Minibinder substitutions against a Methanomicrobiales tetratricopeptide repeat protein

The target is a tetratricopeptide repeat protein from Methanomicrobiales.

Target sequence: MQKKIMSISPDAQYFFRLALDAEAGENPQSVLEYFDRAIAMEPAYASAWNEKANFLDQMGELDMALVCYDRALTIDPNAAEAWFNKGLTLKKMGRDEDAVSCINRGIELAIG

Starting binder sequence: EILSEKQKEELLKLFKRAAKRFGDPDEDGFEIFEEDAKDYSPDVQEAIRAIIEEAEKILSEEKKE

Backbone model:
């Protein structure tokens, strides 16, 4: 095994990749299934939670997207992308004060 | 206040996602974030505007026929 072993298991990464590929295929049930398999294998896979949330937002499931962003942020509280993307979802929901807070947090983390 | 190349790359990642969600040509991408950017200096605001334009251009070039 090479010294490039990731902290995330190879099997979880495989299903994460399948989810991303399935997004191009416009099959939303397969996308969620693959993200969920990646998460089941690696519950602390912050990127998988974040990308699942991005997909849910894209599908109009905004409340579920927020739950997934919060899981990603519990795993990695300094994930600039998750803060920023949560803010975008909140902006779509009309929750402007919460949205500004999250967006600014994301920008601050990205700059910092 | 000049953003480093690393800072610009990190911001570009964020604003590419925003452009993907709000990429309606009739809605100016910077206008969506005008209130959020208001408290930054004029130089930082200009940099954010340029980053949003770059993100929209990249997504436009990645679009397939």
């Amino acid at each position: 095994m090479q010294k490039k072993i990731m902290s995330i298991s190879p099997d979880a990464q495989y299903f994460f990749r399948l989810a991303l590929d399935a997004e191009a295929g416009e099959n939303p049930q397969s996308v969620l299934e693959y993200f969920d398999r990646a998460i089941a294998m690696e519950p602390a896979y912050a990127s998988a939670w974040n990308e699942k949330a991005n997909f849910l937002d894209q599908m109009g499931e905004l409340d579920m997207a927020l739950v997934c962003y919060d899981r990603a942020l519990t795993i990695d509280p300094n994930a600039a992308e998750a803060w920023f993307n949560k803010g975008l979802t909140l902006k779509k929901m009309g929750r402007d004060e919460d949205a500004v807070s999250c967006i600014n947090r994301g920008i601050e983390l990205a700059i910092g | 206040e000049i953003l480093s190349e690393k800072q610009k790359e990190e911001l570009l990642k964020l604003f590419k996602r925003a452009a993907k969600r709000f990429g309606d040509p009739d809605e100016d991408g910077f206008e969506i974030f005008e209130e959020d950017a208001k408290d930054y200096s004029p130089d930082v605001q200009e940099a954010i505007r340029a980053i949003i334009e770059e993100a929209e251009k990249i997504l436009s070039e990645e679009k397939k026929e």

All structures and outcomes described here are computed predictions, plausible but untested by experiment.

There is reason to expect that L14M makes binding to the target neither stronger nor weaker. On binder helix 1, the leucine lies against target E81 and F84, while methionine keeps F84 and trades E81 for A110. One hydrophobic side chain seems to stand in for the other, and the starting design remains the running best.

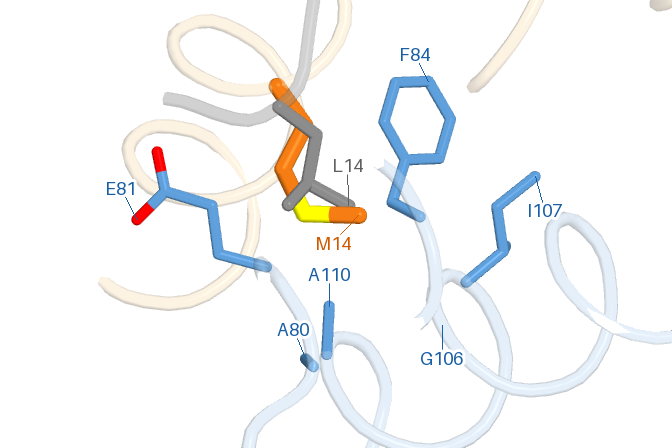
L14M near target E81, F84 and A110, with the old side chain gray, the new one orange and target residues blue. The close-ups each come from a single predicted structure, whose polar contacts are dashed; the text goes by what most predictions agree on, which may be fewer bonds.

L11V+D36L on the binder leaves predicted binding level with the running best. The shorter valine on helix 1 loses target I107 and only grazes A110 and I111. On helix 2, leucine gives up a salt bridge to target K91 but lies along I103, N104 and I107, so gains and losses may cancel.

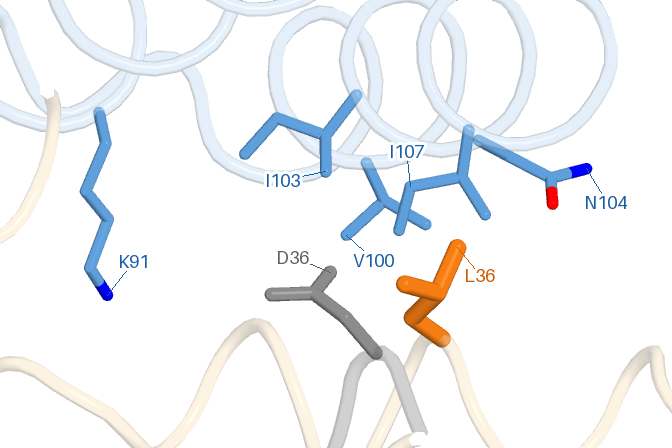
D36L beside target K91, I103, N104 and I107.

Introducing L11E+D36E into the binder greatly decreases its predicted affinity. The mutant cannot be placed reliably on the target, so its contacts are unknown. D36E keeps its charge, whereas L11E puts a carboxylate where leucine meets the hydrophobic target I107 and I111, making it the likelier cause.

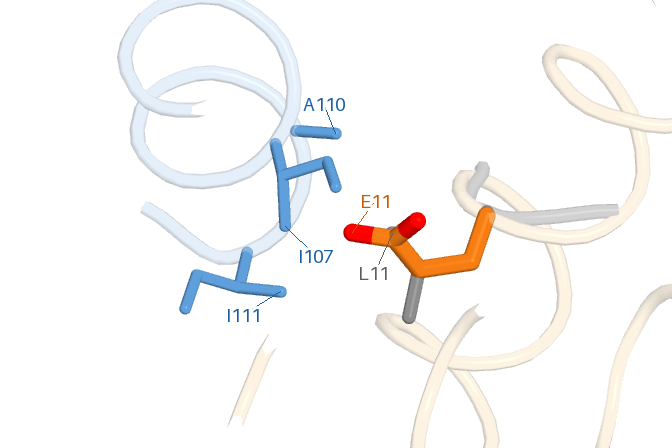
L11E with target I107, A110 and I111.

There is reason to expect that L14S+R17K+F33R makes binding much weaker. In the running best, binder L14 and F33 both touch target F84, and binder R17 pairs with target E51. No dependable bound structure emerges for the mutant, though replacing two hydrophobic side chains with polar ones plausibly spoils the packing.

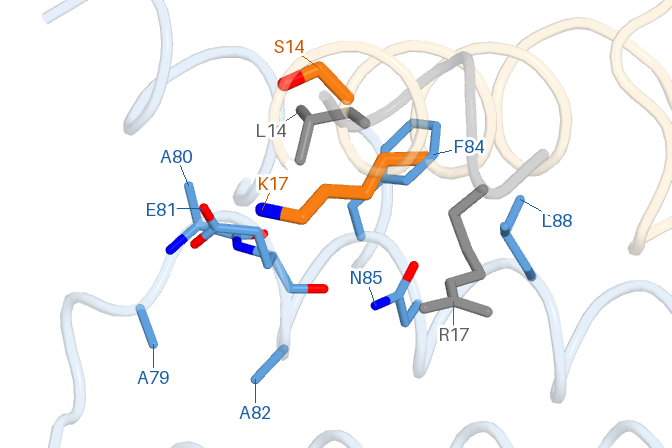
L14S and R17K, laid onto the earlier design's pose, near target E81, F84 and N85.

With R17Q+D36H, predicted binding is up on the running best. Glutamine on helix 1 gives up the salt bridge to target E51 and makes only faint contact, while histidine leaves target K91 and I103 for V100 and N104. Binder K13 gains a salt bridge to target E81, which may help offset those lost. Both substitutions are carried forward.

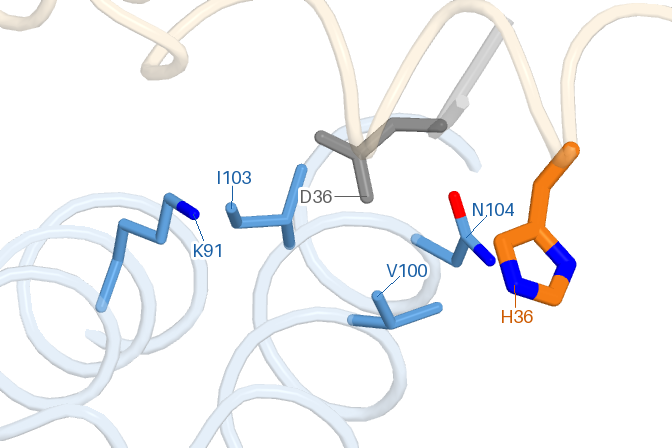
D36H among target K91, V100, I103 and N104.

Introducing I32S+F33M decreases the binder's predicted affinity. On helix 2, I32 rests against target K91 and V100, but the small, polar serine hardly reaches K91. Methionine meets target I103 in place of I107, and the salt bridge from binder K13 disappears. Lost packing at position 32 is a possible cause.

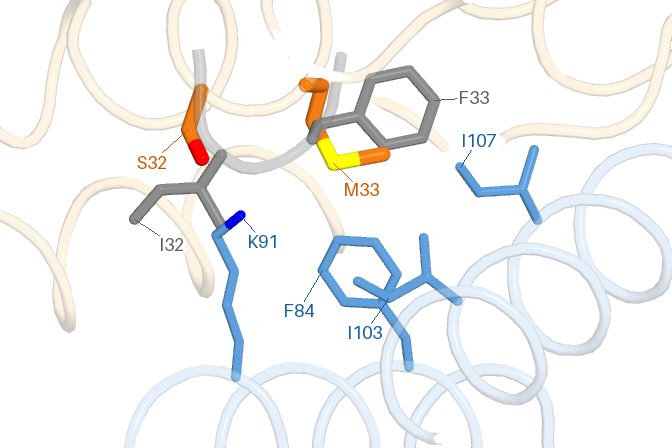
I32S and F33M near target K91, I103 and I107, with the old binder laid onto the new pose.

There is reason to expect that E10L+L14M+D39L makes binding stronger. On helix 1, leucine replaces a glutamate that scarcely meets the target and settles against target E81 and A110, perhaps also easing charge repulsion. Binder M14 keeps target E81 and F84 and adds G106, I107 and A110, while binder position 39 makes no lasting contact. L14M alone is neutral in the starting design, so the gain probably depends on the substitutions around it. All three join the running best.

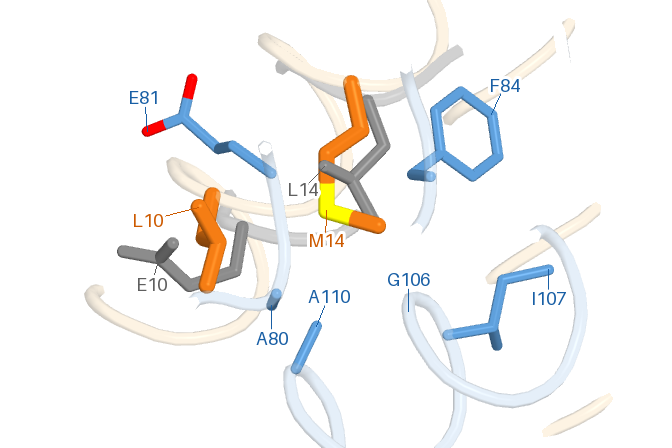
L14M and E10L with target E81, F84, G106, I107 and A110.

M14F+F15D+A18D sends predicted binding far below the running best. All three original helix 1 residues touch target F84, with F15 also reaching target I107 and A18 target L88. The mutant has no trustworthy placement, but two carboxylates are probably costly to bury against so hydrophobic a surface.

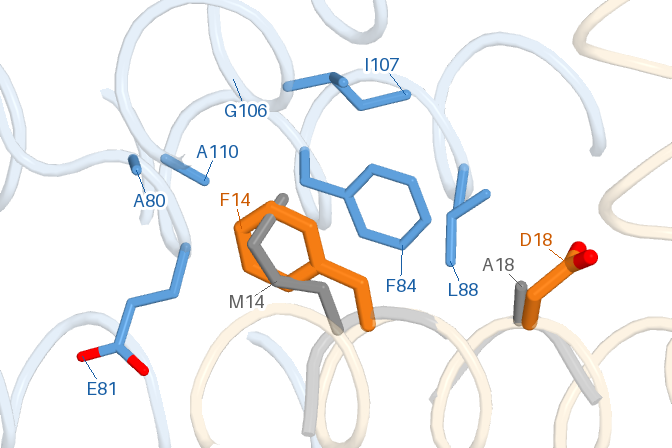
M14F and A18D near target E81, F84 and L88.

Introducing L11F decreases modelled affinity. The ring keeps leucine's contact with target A110 and adds I107, but binder L3, M14 and D28 lose their packing against target I111, G106 and K91, respectively. In this background, the extra bulk may disturb more than it contributes.

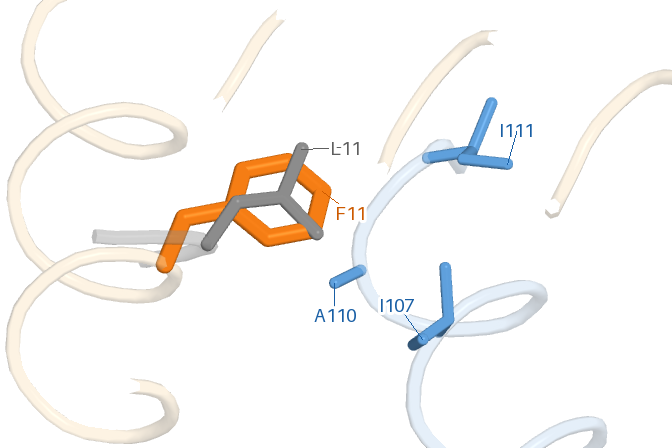
L11F beside target I107, A110 and I111.

There is reason to expect that M14Y+R21W+H36Q makes binding much weaker. R21, on binder helix 1, forms a salt bridge with target D57 and hydrogen bonds to N54, Y69, T89 and the N85 backbone, a network tryptophan is unlikely to reproduce. The packing of binder M14 and H36 is also at stake, and with no reliable structure for the mutant the cause stays uncertain.

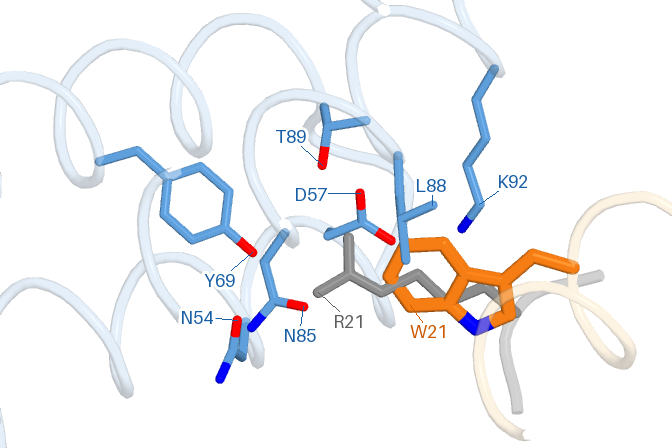
R21W among target N54, D57, Y69, N85 and T89.

With Q7R+L10S+V44F, predicted binding is sharply down on the running best. Arginine on helix 1 keeps the hydrogen bond to the backbone of target I111, and phenylalanine on helix 3 gains packing against I107 and I111. Serine, however, only brushes target E81 and A110, and binder M14 loses target G106 and I107. Looser packing along helix 1 may outweigh the additions.

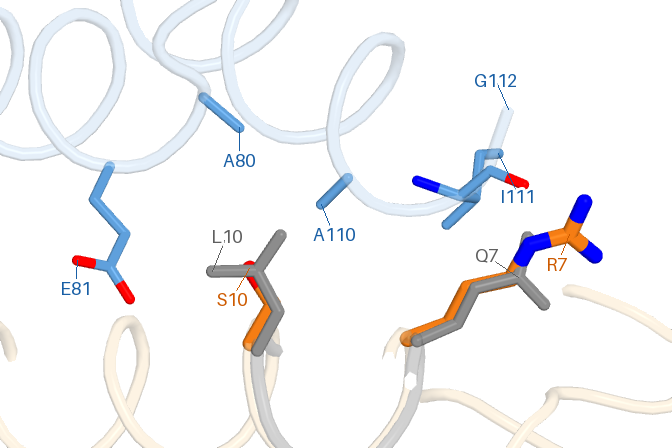
Q7R and L10S with target E81, A110 and I111.

Introducing F33M increases the binder's predicted affinity. Phenylalanine touches only target I107, whereas the flexible methionine reaches both F84 and I107, apparently a better fit, and binder H36 also gains target I107. This points to I32S as the likely liability in I32S+F33M, although the background differs. F33M is carried forward.

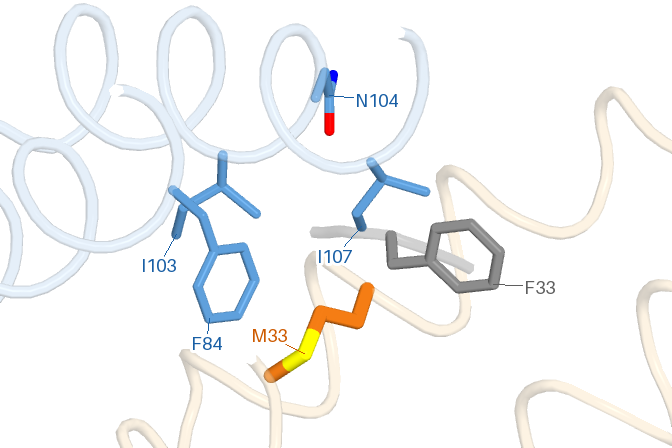
F33M near target F84, I103, N104 and I107.

There is reason to expect that F15L+R21W makes binding much weaker. Leucine loses the contacts phenylalanine has with target F84 and I107. Tryptophan still leans on target L88 but makes none of arginine's hydrogen bonds or its salt bridge. Either loss could matter, and this mutant does not separate them.

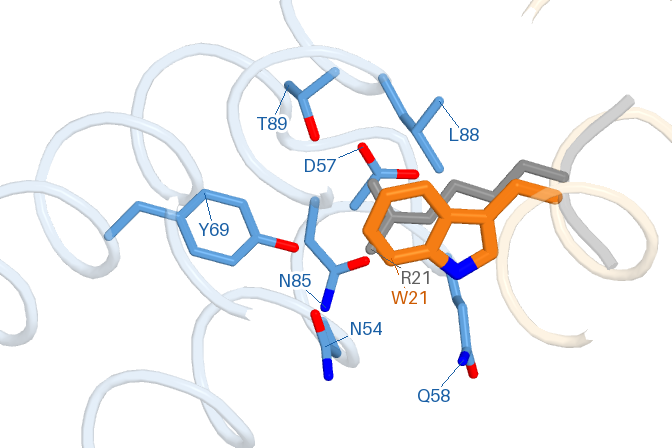
R21W beside target N54, D57, Y69 and L88.

F22W+D28N leaves predicted binding flat against the running best. Both are binder loop positions. Tryptophan keeps target L88 and K91 and exchanges K92 for I103, while asparagine drops the salt bridge to K91. That bridge may be worth little, or the larger ring may make up for it. Neither substitution is kept.

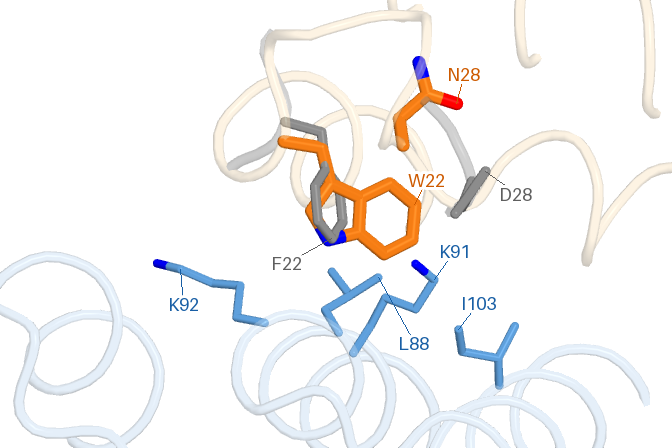
F22W and D28N with target L88, K91, K92 and I103.

Introducing L11S+D28V greatly decreases predicted affinity. Serine only skims target A110, where leucine sits against it, valine cannot pair with target K91, and binder F15 loses target I107. Since F22W+D28N sheds the same salt bridge without a net cost, the loss of a hydrophobic side chain at position 11 is the likelier explanation.

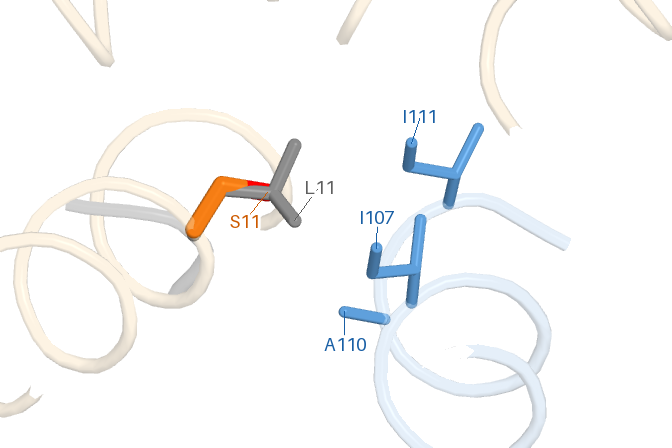
L11S near target I107, A110 and I111.

There is reason to expect that E1S+L59V makes binding stronger. Neither position, one at the binder's N terminus and one on helix 3, has a persistent target contact before or after, and binder F15 loses target I107. The contacts do not explain the gain. Both substitutions enter the running best.

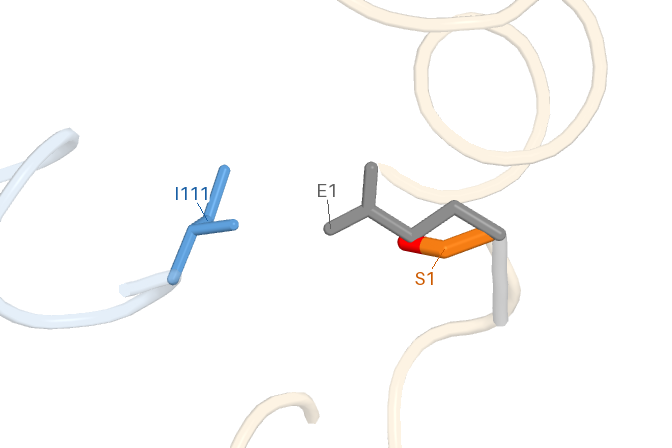
E1S shown with target I111.

With L11F+K64A, predicted binding is about level with the running best, which stays in place. Phenylalanine adds target I107 and I111 to A110, but binder L3 again loses target I111 and binder M14 loses target G106. Position 64, on helix 3, has no stable contact. The ring appears to trade contacts without a net benefit.

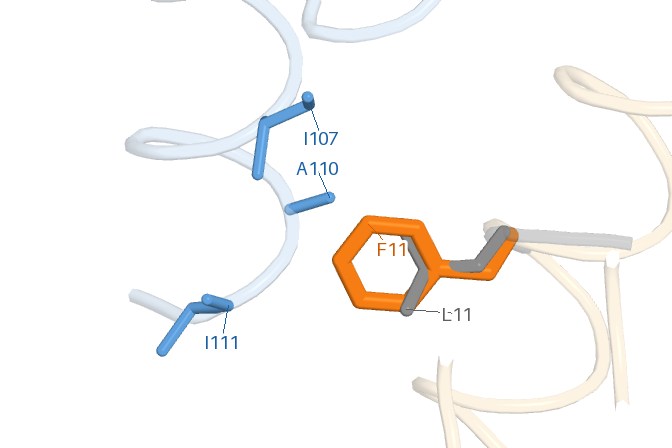
L11F alongside target I107, A110 and I111.

Introducing M33R decreases computed affinity. Arginine abandons methionine's contacts with target F84 and I107 and touches V100, while neighbouring binder I32 loses target V100 and I103. A charged group probably suits this hydrophobic patch poorly.

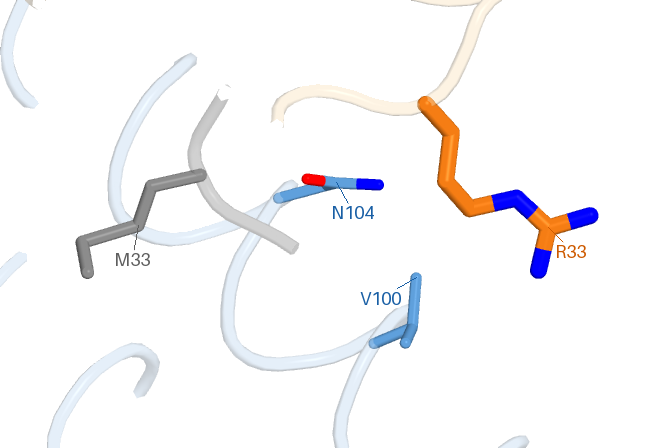
M33R near target V100 and N104, with the old binder laid onto the new pose.

There is reason to expect that A18L+R21E makes binding much weaker. Leucine touches target F84 and L88 just as alanine does. Glutamate finds a salt bridge with target K92, but loses arginine's hydrogen bonds and brings a negative charge close to target D57. The charge reversal is the likelier cause, though the added bulk at position 18 is not tested alone.

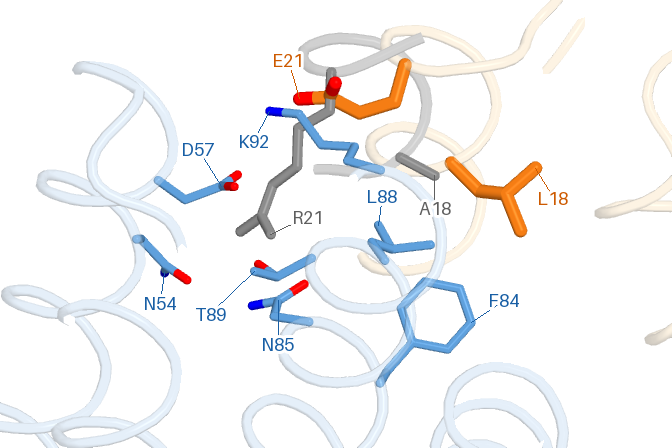
R21E and A18L among target D57, F84, L88 and K92.

The best design overall carries E1S+E10L+L14M+R17Q+F33M+D36H+D39L+L59V. It is predicted to bind far better than the starting design, and its interface is modelled with confidence.

Final binder sequence: SILSEKQKELLLKMFKQAAKRFGDPDEDGFEIMEEHAKLYSPDVQEAIRAIIEEAEKIVSEEKKE

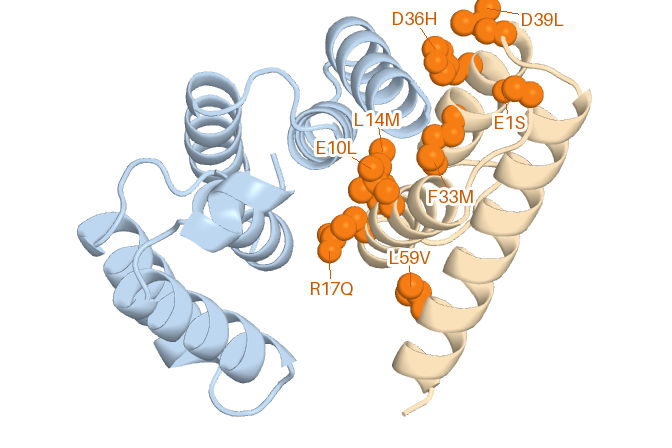
The whole final complex, with the target pale blue, the binder pale orange and side chains that differ from the start as orange spheres.

The predictions favor a binder that covers the hydrophobic surface around target F84, L88, I107 and A110 with nonpolar side chains. Binder helix 1 supplies L10, L11, M14, F15 and A18, the following loop supplies an aromatic ring at 22, and helix 2 supplies I32 and M33. Methionine in place of phenylalanine at 33 is the only gain shown by a substitution on its own. Leucine suffices at 11, where the mutants carrying valine or phenylalanine bring no improvement.

Among polar contacts, the predictions favor keeping binder R21, whose charge and hydrogen bond donors match target D57, N54, Y69, T89 and the N85 backbone. Every mutant that replaces it fares far worse, although each carries other substitutions too. In the final design, binder K13 also pairs with target E81, binder Q7 bonds to the backbone of target I111, and binder H36 lies against target N104, I107 and E108. The starting salt bridges from binder positions 17 and 36 appear dispensable.

The predictions argue against charged side chains at binder positions 11, 15, 18 and 33, serine at 10, 11, 14 or 32, and glutamate or tryptophan at 21. Apart from M33R, these cautions come from mutants with several substitutions, so the overall pattern is better supported than any single case.